The starting design was an antibody Fv set against the strands and loops of replication protein A3 from Brachionus. All structures and effects described here were computed, not measured by experiment.

Target sequence: MSESSAYIRVTGKMLDNYRGQNVCLIGKLNKLAGDQMSFEMTTPDEQQILVKLRAPTREMLSDIVEVYGSVDEKGNIVCMNYTTFEPSMYQNLDMDLYNETIRMAHQLPKHYIKA

Starting design: VH: DVQLQESGPSLVKPSQTLSLTCSVTGDSVERMTASWIRKFPGNRLEYMGYVNPRGSTYYNPSLKSRISITRDTSKNQYYLDLNSVTTEDTATYYCANGGFEYWGQGTLVTVSA VL: DIVLTQSPATLSVTPGNSVSLSCRASQSVSGFLHWYQQKSHESPRLLIKFISELESGIPSRFSGSGSGTDFTLSINSVETEDFGMYFCQQTYDQNITFGGGTKLEIK

Predicted structure:
Amino acid sequence: MSESSAYIRVTGKMLDNYRGQNVCLIGKLNKLAGDQMSFEMTTPDEQQILVKLRAPTREMLSDIVEVYGSVDEKGNIVCMNYTTFEPSMYQNLDMDLYNETIRMAHQLPKHYIKA
Amino acid sequence: DVQLQESGPSLVKPSQTLSLTCSVTGDSVERMTASWIRKFPGNRLEYMGYVNPRGSTYYNPSLKSRISITRDTSKNQYYLDLNSVTTEDTATYYCANGGFEYWGQGTLVTVSA
Amino acid sequence: DIVLTQSPATLSVTPGNSVSLSCRASQSVSGFLHWYQQKSHESPRLLIKFISELESGIPSRFSGSGSGTDFTLSINSVETEDFGMYFCQQTYDQNITFGGGTKLEIK
Repeated sequence: MSESSAYIRVTGKMLDNYRGQNVCLIGKLNKLAGDQMSFEMTTPDEQQILVKLRAPTREMLSDIVEVYGSVDEKGNIVCMNYTTFEPSMYQNLDMDLYNETIRMAHQLPKHYIKA
Repeated sequence: DVQLQESGPSLVKPSQTLSLTCSVTGDSVERMTASWIRKFPGNRLEYMGYVNPRGSTYYNPSLKSRISITRDTSKNQYYLDLNSVTTEDTATYYCANGGFEYWGQGTLVTVSA
Repeated sequence: DIVLTQSPATLSVTPGNSVSLSCRASQSVSGFLHWYQQKSHESPRLLIKFISELESGIPSRFSGSGSGTDFTLSINSVETEDFGMYFCQQTYDQNITFGGGTKLEIK
């Protein structure tokens, strides 16, 4: 469970720059591991990300997952919390605009931006 | 620390049901996935199946008609039932948690007339 | 089923030397490949998760590498307590499978 930590919204390509930090990212589920303790997802900027769960999933994961967690030393996500979305919400996402919007938000002074 | 310990008969006759218990300390079966794994003579490991925190199960297709994995949350135990055993079911049986970090000590079950 | 093929079946080594153990999968298992040690009369012991992540309490002389279908467990400077069986495991599929094992023995 997220305590009071802010989560920084990032793209998949940014993850190496955020090791040890709390991040938020969205993606399409590629594969829930057979033991239900991890899954792989593809981000809008086409990165394959391993997400490690602290407990087996409580419900069926949909095609679209938003993950809140910390970046470990291998560049994977240790999940604190996640939400799922209907695929239709993701179908209308302009991936290039989404990625550019995040990149632009990271260029602004931090005192104007919260995750 | 989580600890698991298998118990049950060491000898079972062909056509009977093999019933084993996995006792858990250090965590609740309500929050865990538990798996059963067996090792045949000759060191081959076979995954048998799991029960997850929601009570849903998965069974190895080769065993699906004969296997049942259950739990009792009040006793904090998991159970393995394997029906209609043959001598080919002789193996050491293990229970393990969902991440396979913790394994019981294993129990040898011999199926013999 | 996803078949994991380990080679060699037996590997003889003098303590102090380094070895590599191979595991090949019949299809891609992504990063869901793990390694176990099992000594005589003991339960399997998890060494490495997700190809290369060393489990807590496992000596740093153990390491894992590979991708997709081809994976390696390496032991730098083998110690006498390292002799025993080594198994790879995939958790990619619900029907979890193990490799046939490699026996590491003293030369």

Residues are numbered sequentially along each chain, and antibody residues are marked VH or VL.

VH engaged the target through CDR-H2. VH Asn52 hydrogen-bonded to target Gln36, VH Pro53 rested on target Pro56, and VH Arg54 lay against target Arg58 and hydrogen-bonded to its backbone.

VL used all three CDRs. VL Phe32 covered target Lys31, Ala33, Ser38 and Phe39, while VL Phe50 covered target Ser38, Leu50 and Lys52. VL Glu53 reached into a charged patch around that same Lys52. In CDR-L3, VL Thr91, Tyr92 and Gln94 held the target stretch from Lys31 to Asp35 through packing and backbone hydrogen bonds.

## Round 1: VL E53R

The predicted effect of VL E53R was strongly unfavorable for binding. In CDR-L2, VL Glu53 had formed a salt bridge with target Lys52, leaned on Lys74 and hydrogen-bonded to Asn76, despite the like charge of target Asp72 nearby. The variant could not be placed reliably, so its contacts are unknown. Arginine probably met repulsion from the lysines. The starting design was retained.

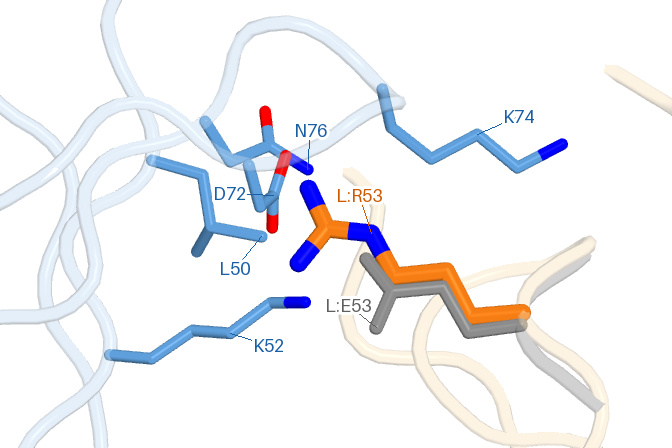
VL E53R laid onto the earlier design's pose, with the old side chain gray, the new one orange, and target Leu50, Lys52, Asp72, Lys74 and Asn76 blue. Only one of the repeated predictions is pictured each time, with dashes for its possible hydrogen bonds; the description keeps to bonds found in a majority of the models.

## Round 2: VL F32Y/Y92W

Against the target, the VL F32Y/Y92W form was predicted to perform far worse than the starting design. Both original rings, in CDR-L1 and CDR-L3, had pressed against target Lys31, and the VL Tyr92 backbone had bonded to target Lys31 and Gly34. No dependable model of the new complex emerged. Larger rings may have crowded this spot, but neither swap can be blamed alone. Both were dropped.

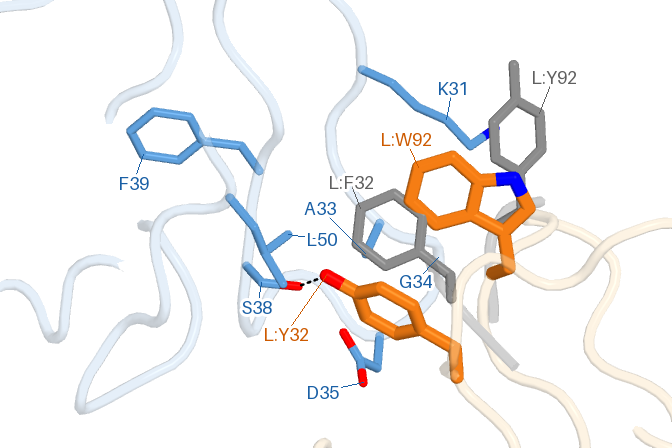
VL F32Y/Y92W with target residues including Lys31, Ala33, Gly34, Ser38 and Phe39.

## Round 3: VH Y50L

Versus the starting design, VH Y50L was predicted to bind better. Tyrosine and leucine alike only grazed target Gly34 and Gln36 from this CDR-H2 position. Elsewhere, VL Ile96 gained packing against target Asp35, while VL Phe32 lost target Ser38, and VL Tyr92 and Gln94 lost their contacts with target Gly34. These shifts do not clearly explain the gain. The swap was carried forward.

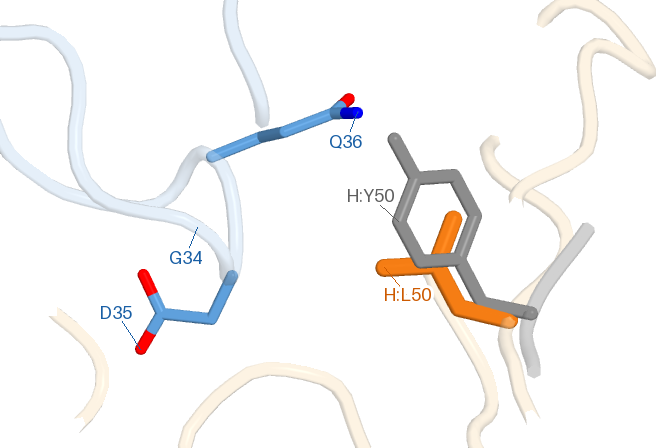
VH Y50L beside target Gly34, Asp35 and Gln36.

## Round 4: VH N52A

The VH N52A variant was modelled as a worse binder than the best design so far. The amide of VH Asn52 had hydrogen-bonded to target Gln36, which alanine scarcely reached. A methyl side chain cannot replace that bond, so its loss from CDR-H2 is the likely cause. Asparagine stayed.

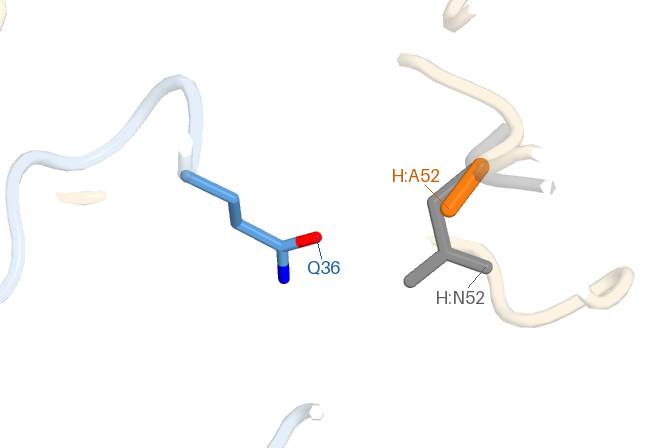
VH N52A next to target Gln36.

## Round 5: VL E53D

The computed effect of VL E53D was neutral for binding. Aspartate kept the salt bridge to target Lys52 and remained near Asp72 but, being a carbon shorter, gave up the contacts with target Lys74 and Asn76. VL Phe32 regained target Ser38. Read alongside the arginine swap, this suggests that charge mattered more here than reach. Glutamate was retained.

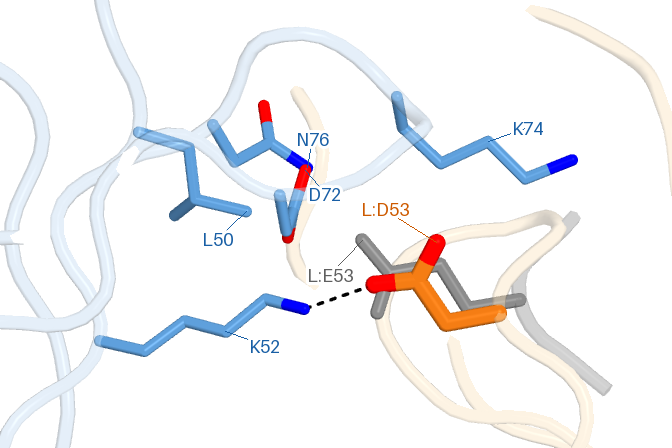
VL E53D among target Leu50, Lys52, Asp72, Lys74 and Asn76.

## Round 6: VL Y92S

The VL Y92S form was expected to perform worse than the best design so far. In CDR-L3, tyrosine had lain against target Lys31 and bonded to it through the backbone. Serine still hydrogen-bonded to that lysine but offered no packing. VL Phe32 picked up contact with the lysine, while VL Ser30 lost a hydrogen bond to target Glu40. A ring can shelter the hydrocarbon stem of lysine, which may be what was missed. The swap was discarded.

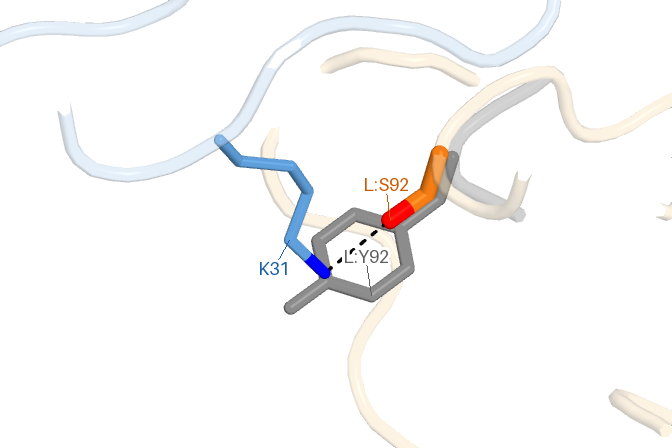
VL Y92S alongside target Lys31.

## Round 7: VL Q94E

Versus the best design so far, VL Q94E was predicted to bind about equally well. Glutamine and glutamate both merely brushed target Gly34. With so little contact at this CDR-L3 position, the added charge apparently had little to act on. The swap was not adopted.

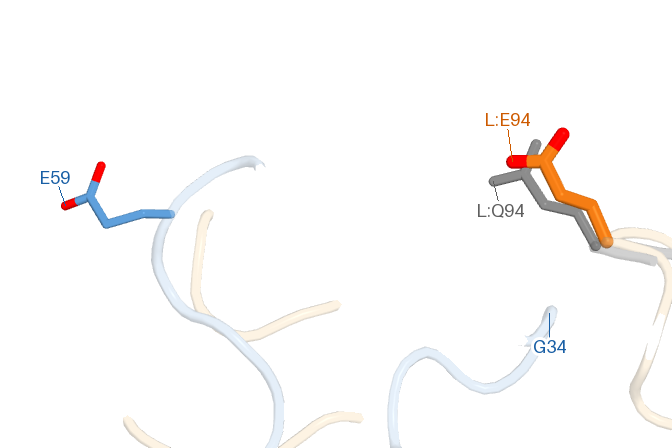
VL Q94E with target Gly34 and Glu59.

## Round 8: VH G98Q

The VH G98Q variant was computed to be a far worse binder than the best design so far. VH Gly98, in CDR-H3, had been in faint contact with target Asp35 and Met37. The glutamine variant gave no trustworthy placement on the target. There may have been no room for a side chain, or the loop may have needed the backbone freedom of glycine, which was kept.

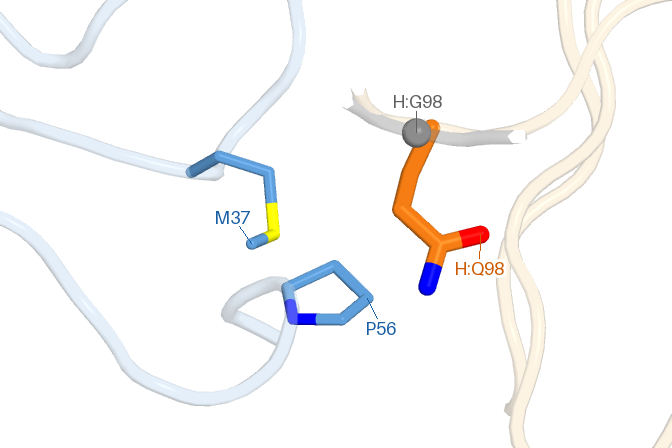
VH G98Q near target Met37 and Pro56.

## Round 9: VL T91S

The modelled effect of VL T91S was unfavorable for binding. Serine preserved the backbone-to-backbone hydrogen bond between CDR-L3 and target Gly34 but lost the packing that threonine made against target Asp35. The residues differ by just a methyl group, so that small piece of nonpolar surface probably counted. Threonine remained.

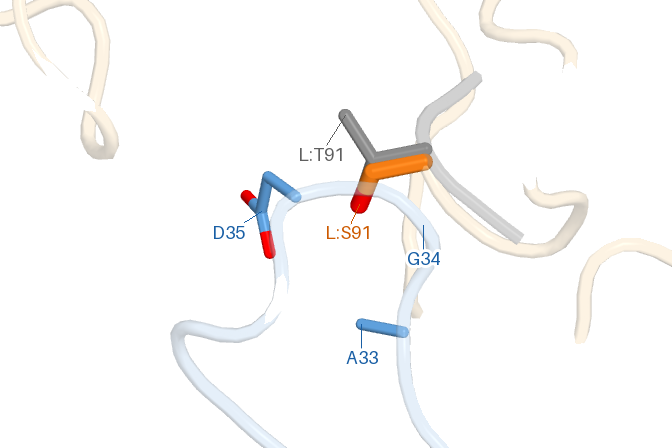
VL T91S beside target Ala33, Gly34 and Asp35.

## Round 10: VL G31Q/Q94N

Against the target, the VL G31Q/Q94N form was predicted to perform better than the best design so far. In CDR-L1, VL Gly31 had made no lasting contact, whereas glutamine settled against target Leu50. In CDR-L3, VL Asn94 skimmed target Leu32 and Gly34, much as glutamine had skimmed Gly34. The new packing is a plausible source of the gain, but neither swap was tested alone. Both were carried forward.

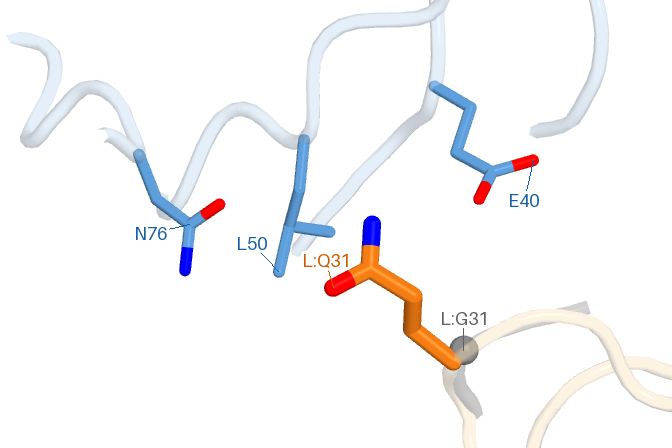
VL G31Q with target Glu40, Leu50 and Asn76.

## Round 11: VH L50T

Versus the best design so far, VH L50T was expected to bind worse. By this stage VH Leu50 was resting against target Gln36. Threonine made no consistent contact, and VL Ile96 also lost its packing with target Gly34. Since leucine outdid both the larger tyrosine and the smaller, polar threonine, a medium-sized aliphatic side chain seems to suit this place. Leucine stayed.

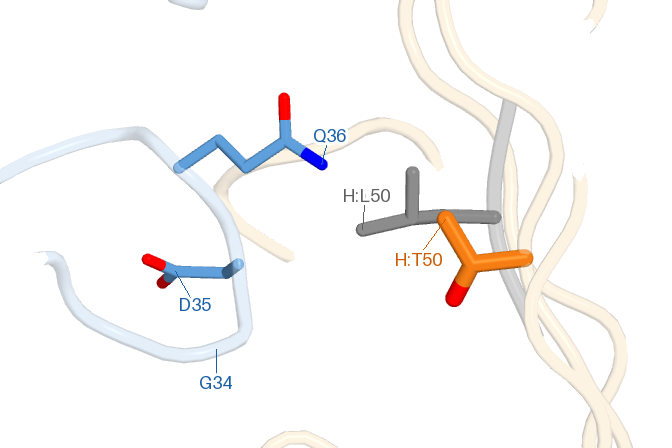
VH L50T near target Gly34, Asp35 and Gln36.

## Round 12: VH R54Q

The VH R54Q variant was predicted to be about as good a binder as the best design so far. Arginine had lain along target Arg58, while glutamine hydrogen-bonded to the backbone of target Thr57. This CDR-H2 position appears to have exchanged one interaction for another of similar worth. Arginine was retained.

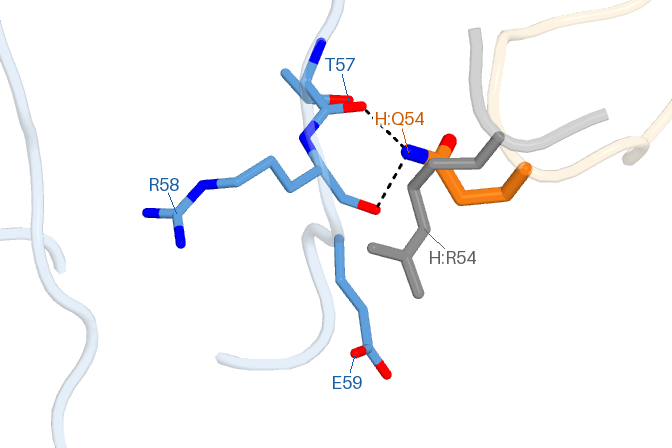
VH R54Q alongside target Thr57, Arg58 and Glu59.

## Round 13: VH R31S

The predicted effect of VH R31S was neutral for binding. In CDR-H1, VH Arg31 had no stable contact with the target at this point, and serine came only into glancing contact with target Pro56. Removing a long, charged side chain presumably cost little because it had been doing little. The swap was not taken up.

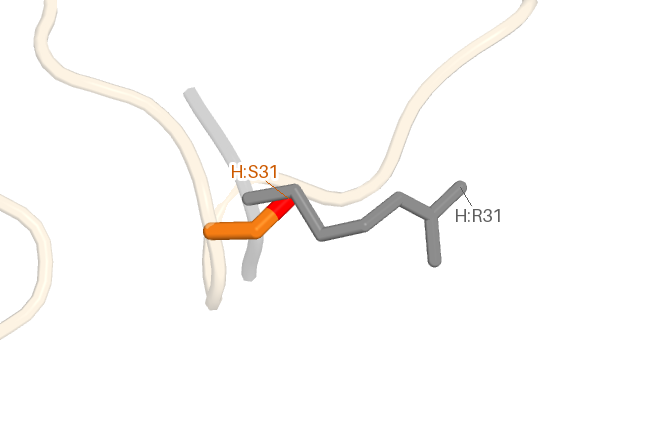
VH R31S, with no target residue close enough to be drawn.

## Round 14: VH T33V

The VH T33V form was computed to perform better than the best design so far. From CDR-H1, threonine had only lightly touched target Asp35 and Pro56, whereas valine packed against the proline. Valine has nearly the shape of threonine, with a methyl in place of the hydroxyl, which probably suited the nonpolar proline ring. VH Arg54 also gained contact with target Met60. The swap was carried forward.

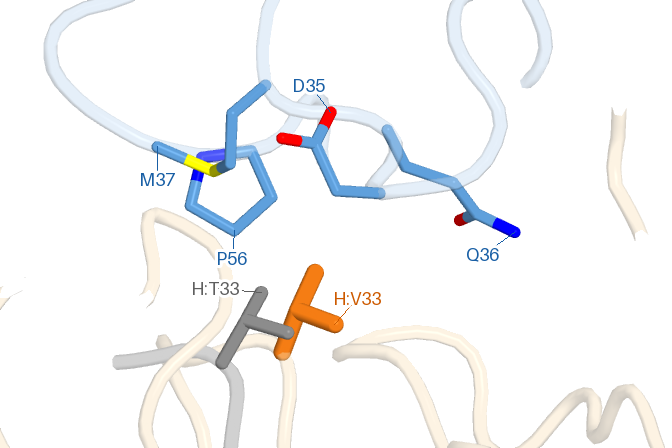
VH T33V among target Asp35, Gln36, Met37 and Pro56.

## Round 15: VH R31E

Versus the best design so far, VH R31E was modelled to bind about equally well. VH Arg31 now lay against target Arg58, bringing like charges together. Glutamate turned this into a salt bridge, and VH Arg54 gained a hydrogen bond to the backbone of target Glu59. The contacts do not explain the lack of improvement, although salt bridges exposed to water often add little. Arginine remained.

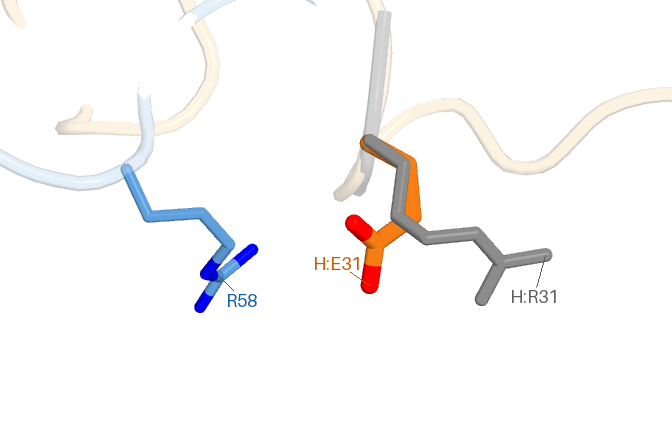
VH R31E next to target Arg58.

## Round 16: VL E53D

Tried on the updated design, VL E53D again had a neutral predicted effect on binding. This time aspartate formed salt bridges with both target Lys52 and Lys74 and kept the packing against Lys74. It stayed near target Asp72 and lost the hydrogen bond to Asn76. The gain and loss may have cancelled, and glutamate was kept.

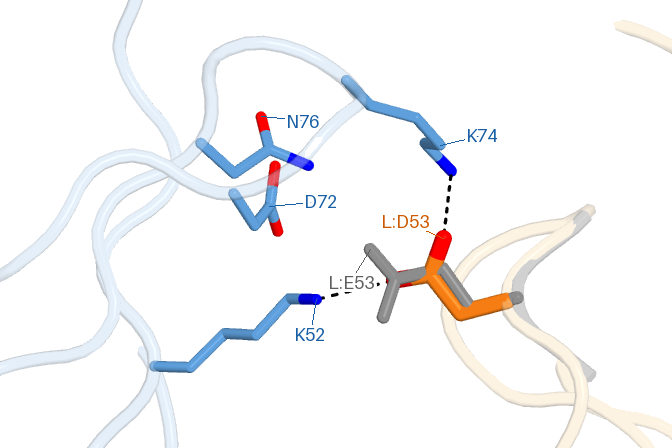
VL E53D with target Lys52, Asp72, Lys74 and Asn76.

## Round 17: VL T91L

The VL T91L form was expected to perform on a par with the best design so far. Like threonine, leucine bonded through its backbone to target Gly34 and pressed against Asp35. VH Phe100 gained contact with target Asp35, while VH Arg54 lost target Met60. Together with the serine result, this suggests the position needed enough bulk to reach the aspartate, with no reward for more. Threonine stayed.

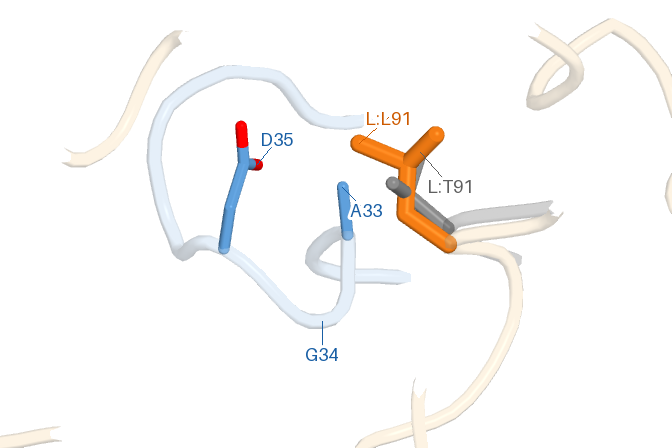
VL T91L near target Ala33, Gly34 and Asp35.

## Round 18: VH P53F

The VH P53F variant was predicted to be a worse binder than the best design so far. Phenylalanine kept the contact with target Pro56 and added Thr57, but VH Leu50 lost target Gln36 and VH Arg54 lost target Arg58. Proline restrains the backbone, so replacing it with a bulky aromatic residue may have disturbed its CDR-H2 neighbors. The swap was discarded.

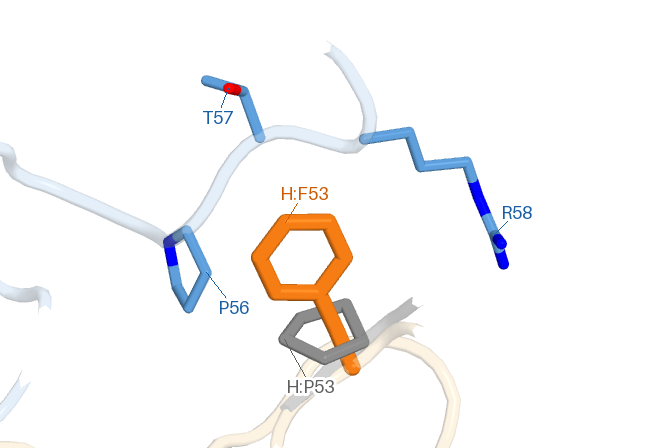
VH P53F beside target Pro56, Thr57 and Arg58.

## The final design and what the predictions favor

The best design overall combined VH T33V/Y50L with VL G31Q/Q94N. It was predicted to bind far better than the starting design, and its interface was modelled with confidence.

Final design: VH: DVQLQESGPSLVKPSQTLSLTCSVTGDSVERMVASWIRKFPGNRLEYMGLVNPRGSTYYNPSLKSRISITRDTSKNQYYLDLNSVTTEDTATYYCANGGFEYWGQGTLVTVSA VL: DIVLTQSPATLSVTPGNSVSLSCRASQSVSQFLHWYQQKSHESPRLLIKFISELESGIPSRFSGSGSGTDFTLSINSVETEDFGMYFCQQTYDNNITFGGGTKLEIK

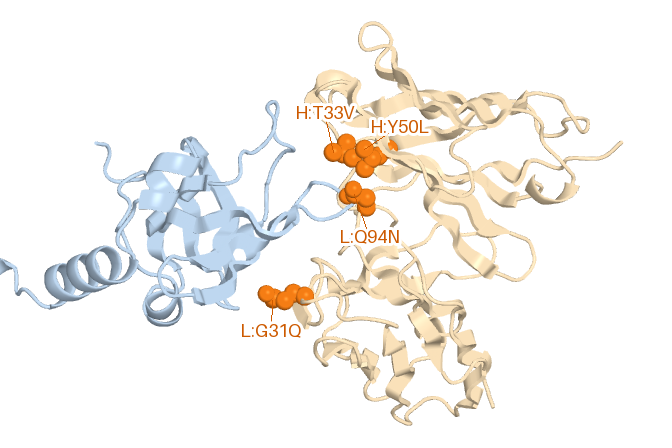
The whole final complex, with the target pale blue, the binder pale orange and the side chains that differ from the start as orange spheres.

On VH, the predictions favored modest nonpolar side chains against the target's loops: VH Val33 and Pro53 on target Pro56, and VH Leu50 on target Gln36, with VH Asn52 supplying a hydrogen bond to that glutamine.

On VL, they favored an acid, glutamate or aspartate, at position 53 facing target Lys52 and Lys74. They also favored VL Tyr92 against target Lys31, and threonine or leucine at VL 91 to reach target Asp35. VL Gln31, Phe32 and Phe50 gathered around target Leu50, though the glutamine was only tested together with VL Asn94, and VL Phe50 was never varied.

The swaps most strongly disfavored were arginine at VL 53, glutamine in place of VH Gly98, and the joint enlargement of VL Phe32 and Tyr92. The predictions also argued against trimming VH Leu50, VH Asn52, VL Thr91 or VL Tyr92, and against large aromatic rings at VH 50 and 53. Changing the charge at VH 31, VH 54 or VL 94 made little predicted difference, even where it created a salt bridge.